Side-chain swaps in a minibinder against a Prolixibacteraceae acyl-CoA thioesterase

Target thioesterase: MKNEHIIPVQIRFNDIDLMGHVYNAKYQEFFDLARIKYFEEVLGNLISWTHKGLIIASVKTDYLQSTFLEDKIEVVSHVSSLGEKSLAMTQKVFKNGQTEPVAIGKTIMVCFDMKKRISEVIPQEWREKLIDYEPDLNINQSVRKL

Starting binder, 79 residues: GEEMYEEEIKELIKIIKKAAKRYKVKDLNDFMIDTVWAAAGFFGLLDNPDFLRELIKLLEKEGLTKAAKVYKARLKKVQ

Predicted structure:
């Protein structure tokens, strides 16, 4: 049985276009909120520091079904792979209790020191918490250097 | 073939460069190496010679010689 991180998200009047559909760009905001909540829950105090964090280096989103003002949506978030300095997150948006997602986002994040402006190895404590939370996590431990 | 990867790799490099500029990354080559590794690994492309050849070509075109050298070494291991 795997853990699932699920965040309900309210669709707002200004999230919809003239055709009554949620703007594609608004799904990024839904993913952002859910991602913040995910790391708050999974990493907790370990993320409340000073100059180290996870930055978004790449995003790919597939928009599969339209959503509308009255829809009740949830974002399901998983870290799907974990590398030395990076991780991949898969997020899916579901509406109204449907089993098929309306959008799928795939995000590459890099552990980064904001003061030194360099990527860094993901702290072991973060790795341990992520592995404990994610039963299906793909560990990509290969050395990338020559 | 390799033309199918060309547009995807160009877009990936563009996105990574934009992130590097936003965060004022000190070493673009190292950031590119790490980020491309994560992205390509996630999609199972780090063992695909056609992908690696096109990646190397485009990194060289962008002047990212250190990053290209790393992926040339990877290509030798997977051939």
């Amino acid at each position: 049985m795997k853990n699932e991180h699920i965040i309900p998200v309210q669709i707002r009047f200004n999230d919809i276009d003239l055709m009554g559909h949620v703007y594609n760009a608004k799904y990024q905001e839904f993913f952002d909120l859910a991602r913040i909540k995910y790391f708050e829950e999974v990493l907790g105090n370990l993320i409340s520091w000073t100059h180290k964090g996870l930055i978004i280096a790449s995003v790919k989103t597939d928009y599969l079904q339209s959503t509308f003002l009255e829809d009740k949506i949830e974002v399901v978030s998983h870290v799907s792979s974990l590398g030395e300095k990076s991780l991949a997150m898969t997020q899916k948006v579901f509406k109204n209790g449907q089993t098929e997602p309306v959008a799928i986002g795939k995000t590459i994040m890099v552990c980064f020191d904001m003061k030194k402006r360099i990527s860094e190895v993901i702290p072991q404590e973060w790795r341990e918490k992520l592995i404990d939370y994610e039963p299906d996590l793909n560990i990509n431990q290969s050395v990338r250097k020559l | 073939g390799e033309e199918m990867y060309e547009e995807e790799i160009k877009e990936l490099i563009k996105i990574i460069k934009k992130a590097a500029k936003r965060y004022k990354v000190k070493d673009l080559n190292d950031f590119m190496i790490d980020t491309v590794w994560a992205a390509a690994g996630f999609f199972g492309l780090l063992d695909n010679p056609d992908f690696l050849r096109e990646l190397i070509k485009l990194l060289e075109k962008e002047g990212l010689t250190k990053a290209a050298k790393v992926y040339k070494a990877r290509l030798k291991k997977v051939q």

The site centres on target strands that offer hydrophobic side chains, including I55, I108, V110 and F112, bordered by serines and the positively charged K85, K106 and R117. The target's C-terminal segment, around R144, also meets the binder. All structures and effects described here are computed predictions, and real binding may differ. Each variant makes one swap in the reference, the best design so far, which at first is the starting binder.

1. What does G41A do in the binder's second helix, where the glycine only grazes target N140? The swap is predicted to be neutral. Alanine finds no lasting partner on the target, so its added methyl group seems to have little to offer.

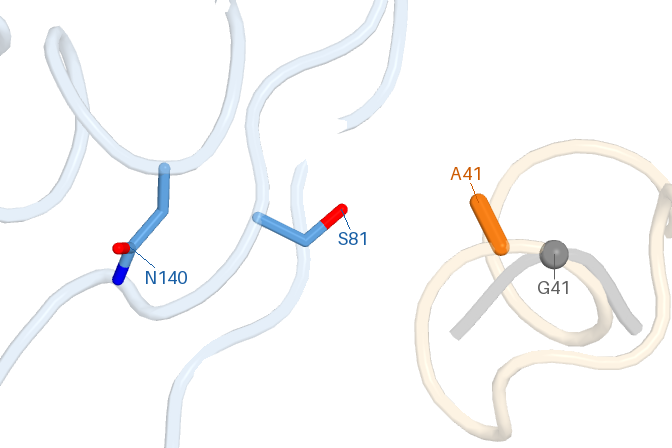
G41A near target S81 and N140, with the old residue in gray, the new one in orange and target residues in blue. Only one of the repeated predictions is pictured each time, with dashes for its possible hydrogen bonds; only those that persist from model to model count as bonds in the text.

2. Binder loop residue F42 rests against target A88, K106 and I108, so how does F42A fare? Removing the ring is predicted to be tolerated, and the reference is unchanged. Alanine only brushes target S81 and A88, while binder K26 gains contact with target I118, and binder D34 with target K85 and S86. These gains may offset the loss, or the ring may contribute little.

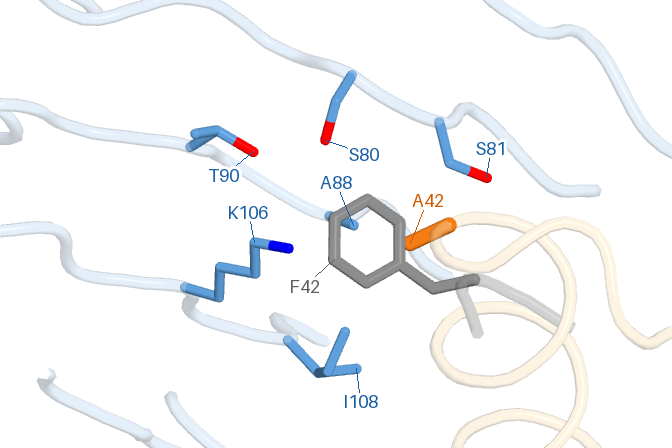
F42A beside target S81, A88, K106 and I108.

3. What follows from Y23W, which enlarges a first-helix ring lying against target I55, F112 and M114? The predicted effect is neutral. Tryptophan meets the same residues, and binder D34 again picks up contacts with target K85 and S86. The larger ring apparently adds nothing useful on a patch that tyrosine already reaches.

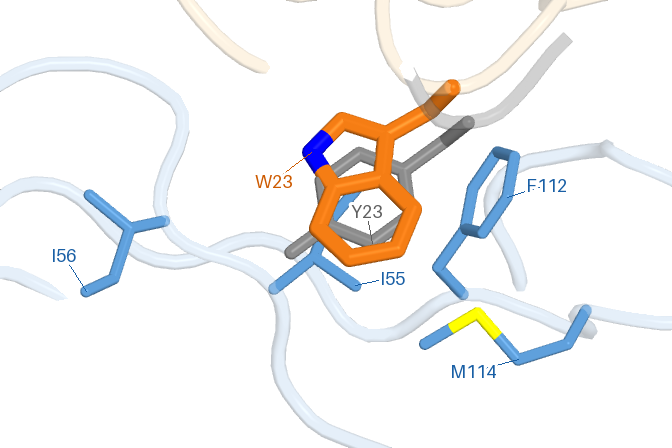
Y23W with target I55, I56, F112 and M114.

4. How does the design respond to W37D, in which a second-helix tryptophan leaning on target R144 becomes a small acid? This swap is predicted to be beneficial, and the variant becomes the reference. Aspartate sits against target V143 and hydrogen bonds to its backbone. Binder D34 gains contacts with target K85 and S86, and binder A38 with S86, while binder K24 loses a backbone hydrogen bond to target R117. A smaller, polar residue may let the helix settle better into the site.

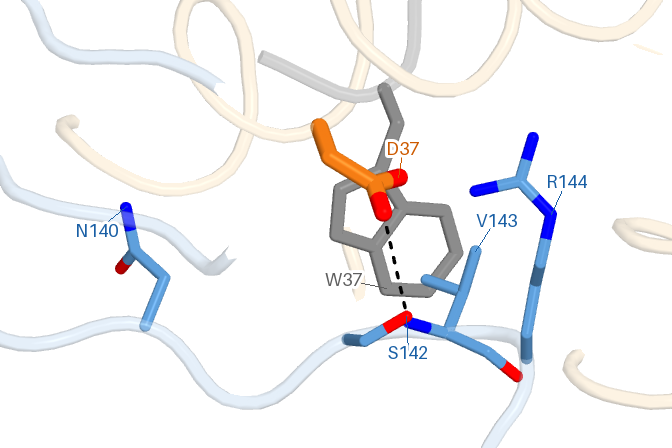
W37D among target N140, S142, V143 and R144.

5. With binder D37 touching target V143 and bonded to its backbone, what does D37S change? Serine is predicted to be tolerated, though the reference keeps aspartate. The contact with V143 survives without the hydrogen bond, and binder A38 leaves target S86. This suggests that the earlier gain owes more to shedding tryptophan's bulk than to the charge or that bond.

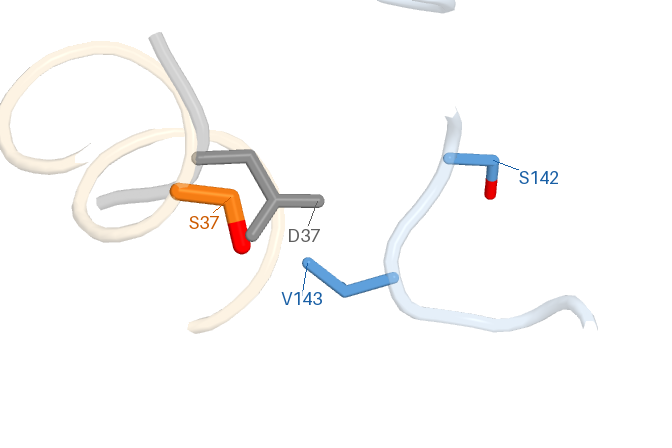
D37S next to target S142 and V143.

6. What comes of K24E, a charge reversal at a binder loop residue that scarcely reaches target R117? It is predicted to be neutral and is not carried forward. Glutamate does form a salt bridge with R117, but such pairs often yield little where water competes for both charges, which may be the case here.

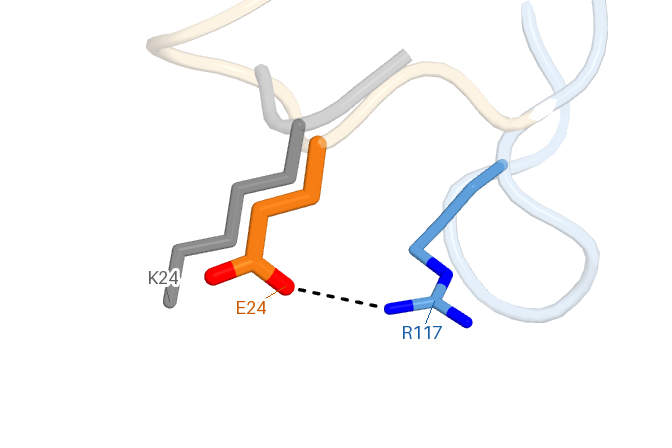
K24E and target R117.

7. Binder Y23 covers target I55, F112 and M114, so what happens when Y23V shrinks it? The smaller residue is predicted to be tolerated. Valine keeps I55 and F112 but loses M114, and binder R74 parts from target V143. An aromatic ring therefore seems optional at this position.

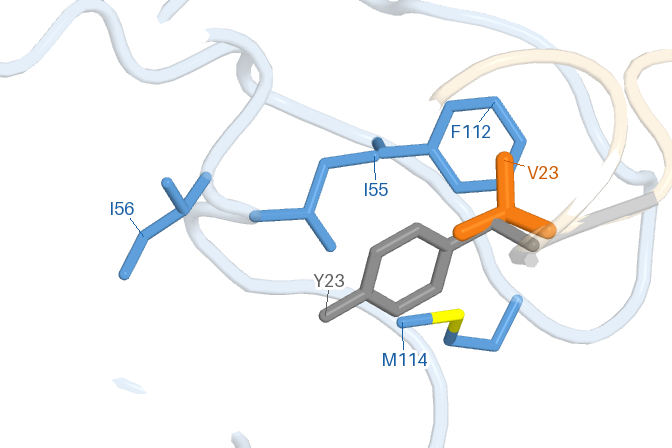
Y23V facing target I55, I56, F112 and M114.

8. What is the effect of R74Q in the binder's fourth helix, where arginine lies along target V143 and L146? The prediction is essentially unchanged. Glutamine retains only the V143 contact, which implies that neither the positive charge nor the reach to L146 matters much.

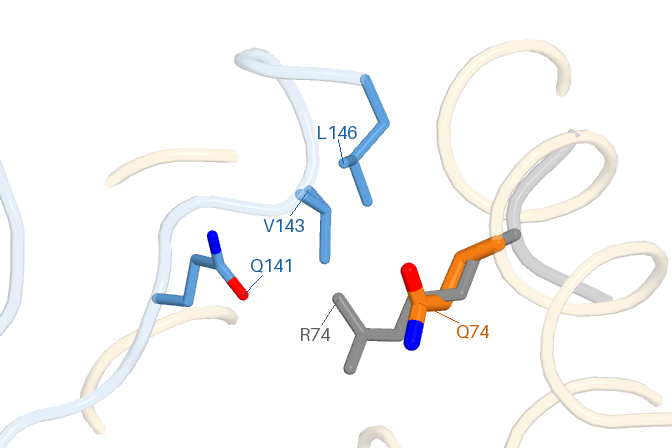
R74Q with target Q141, V143 and L146.

9. How does K26L fare, given that this binder loop lysine touches target R117 and I118 and shares a backbone-to-backbone hydrogen bond with R117? Leucine is predicted to be neutral. It gives up I118 but stays against R117 and keeps the hydrogen bond. That bond uses only main-chain atoms, which probably explains why the side chain can change.

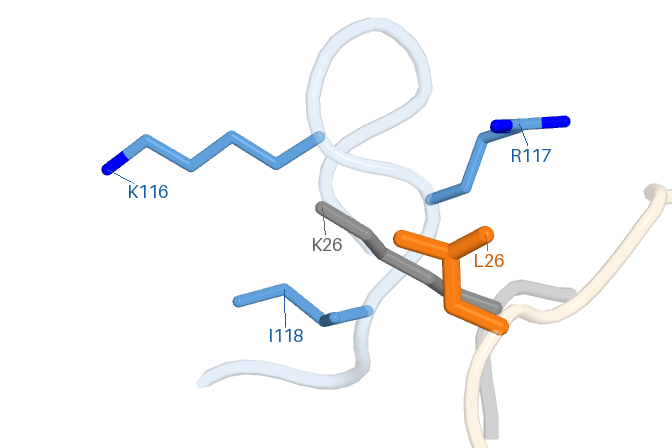
K26L alongside target K116, R117 and I118.

10. In the current reference, binder F42 lies against target S80 and S81, so what does F42E bring? The acid is predicted to be advantageous, and it joins D37 in a new reference. Glutamate keeps both serine contacts, hydrogen bonds to S80, forms a salt bridge with target K106 and adds a backbone hydrogen bond with target N138. Hydroxyl groups and a lysine plausibly suit a carboxylate better than they suit a phenyl ring.

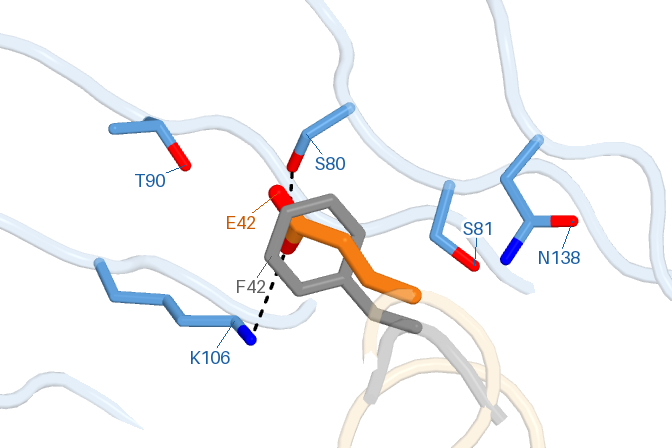
F42E amid target S80, S81, K106 and N138.

11. What about F43A, which trims the neighbouring binder ring resting on target K106? This loss is predicted to be tolerated, and the reference retains F43. Alanine makes no persistent contact with the target, so the ring's contact with the lysine appears dispensable.

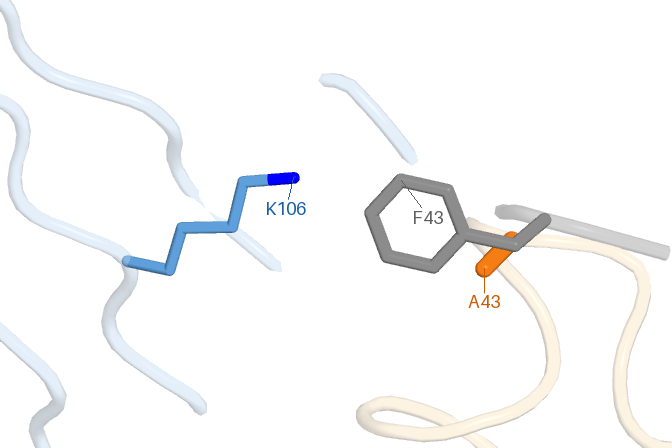
F43A and target K106.

12. Binder E42 engages target S80, S81, K106 and N138, so where does E42K lead? The reversal is predicted to be deleterious, and glutamate stays. Lysine only skims K106 and N138, and the hydrogen bonds and salt bridge disappear. Their loss, perhaps with repulsion between the lysines, is the likely cause.

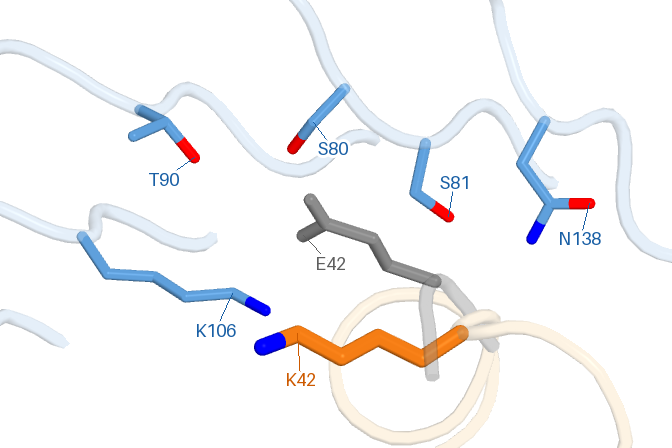
E42K near target S80, S81, K106 and N138.

13. What happens with I15D, which puts an acid in place of a first-helix isoleucine touching target S58? The swap is predicted to be strongly beneficial, and this variant takes over as the reference. Aspartate stays against S58 and hydrogen bonds to it. Binder D34, T35 and D37 gain contacts with target S119, V110 and S142 respectively, while backbone hydrogen bonds to target R144 and N138 are lost. Giving the serine a polar partner probably helps, though the shifts along the second helix may share in so large an effect.

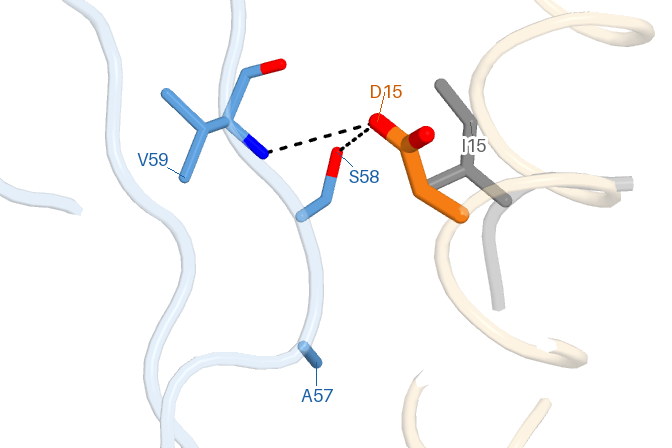
I15D opposite target A57, S58 and V59.

14. Binder A39, in the second helix, touches target I108, so what does the extra bulk of A39L do? It is predicted to be neutral. Leucine meets the same isoleucine and finds no further partner. Binder D30 and K77 gain contacts with target R144 and L146 respectively, while binder E42 sits less closely against target S80, and these shifts may cancel.

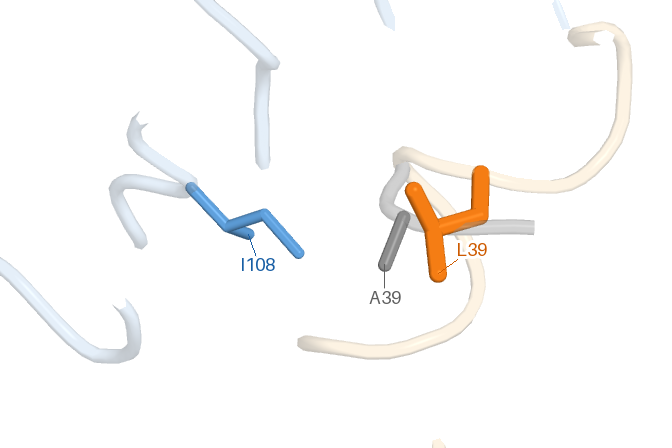
A39L beside target I108.

15. How does Y23P turn out at the binder tyrosine that spans target I55, F112 and M114? Proline is predicted to be damaging, so tyrosine remains. The same target residues are still touched, and the contacts do not explain the result. Since tryptophan and valine are both accepted here, the likely problem is the backbone: proline lacks an amide hydrogen and tends to distort a helix.

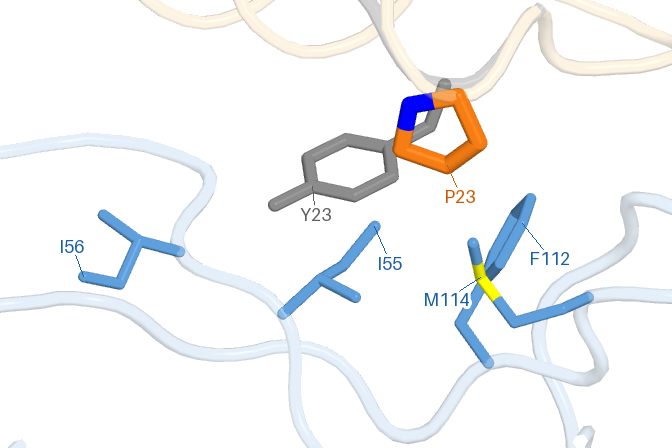
Y23P with target I55, I56, F112 and M114.

16. What results from A39W, which sets the largest side chain where binder alanine meets target I108? Tryptophan is predicted to be tolerated, with no gain to carry forward. It too touches only I108. Binder G41 and E42 gain backbone hydrogen bonds with target N138, but binder T35 loses target V110 and E42 loses target S81. The interface seems to accommodate the bulk by trading contacts.

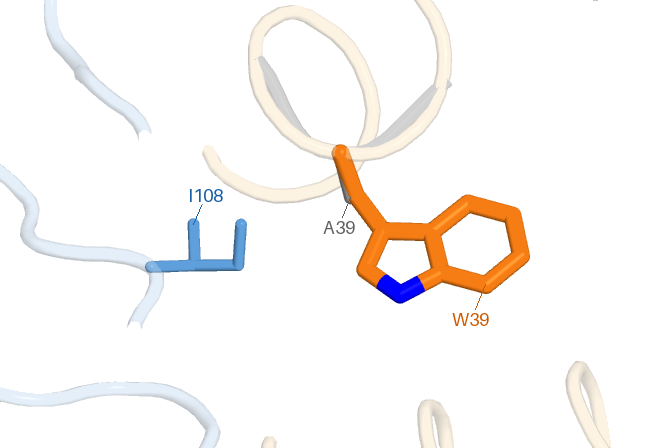
A39W next to target I108.

17. Binder K77, in the fourth helix, hydrogen bonds to the backbone of target L146, so what does K77E do? The predicted effect is deleterious, and lysine is kept. Glutamate forms a salt bridge with target K145, and backbone hydrogen bonds appear with target N138, N140 and R144. However, the bond to L146 goes, and binder D37 loses its hydrogen bonds to target S142 and V143. The new pairing may draw the target's tail into a less favorable position.

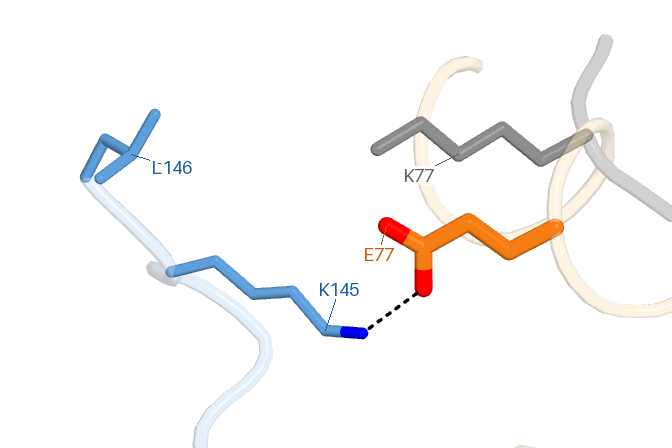
K77E with target K145 and L146.

The best design overall carries W37D, F42E and I15D, and is predicted to be far better than the start, with a confidently modelled interface. Its sequence is: GEEMYEEEIKELIKDIKKAAKRYKVKDLNDFMIDTVDAAAGEFGLLDNPDFLRELIKLLEKEGLTKAAKVYKARLKKVQ

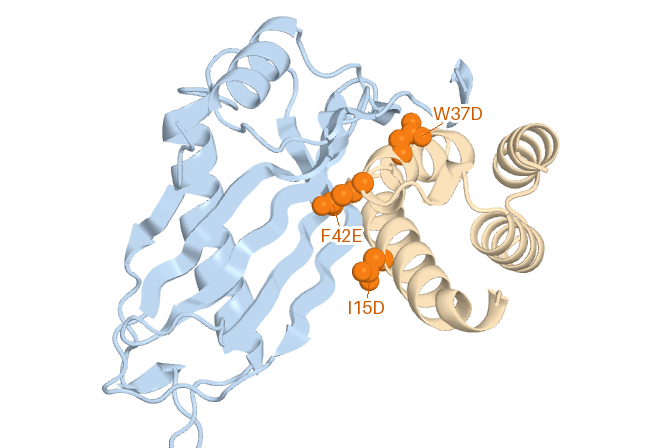
The whole final complex, with the target in pale blue, the binder in pale orange and the side chains that differ from the start as orange spheres.

Against this target, the predictions favor a hydrophobic centre bordered by well-placed polar groups. The clearest preferences are for aspartate at binder position 15, facing target S58, and glutamate at 42, by target S80 and K106. Position 37 favors a small polar residue, aspartate or serine, against target V143, and position 77 favors lysine over glutamate near target L146.

In the modelled centre, binder Y23, V25, F31, T35 and A39 cover target I55, A57, I108, V110 and F112, and extra bulk at 23 or 39 brings no predicted gain. Nearby, the backbone of binder residue 26 pairs with target R117, and binder D30 and D34 form salt bridges with target R144. Binder positions 25, 30, 31, 34 and 35 are not varied, so their roles rest on contacts alone. The predictions argue against tryptophan at 37, lysine at 42, glutamate at 77 and proline at 23, and they favor judging any new salt bridge by what happens to the rest of the interface.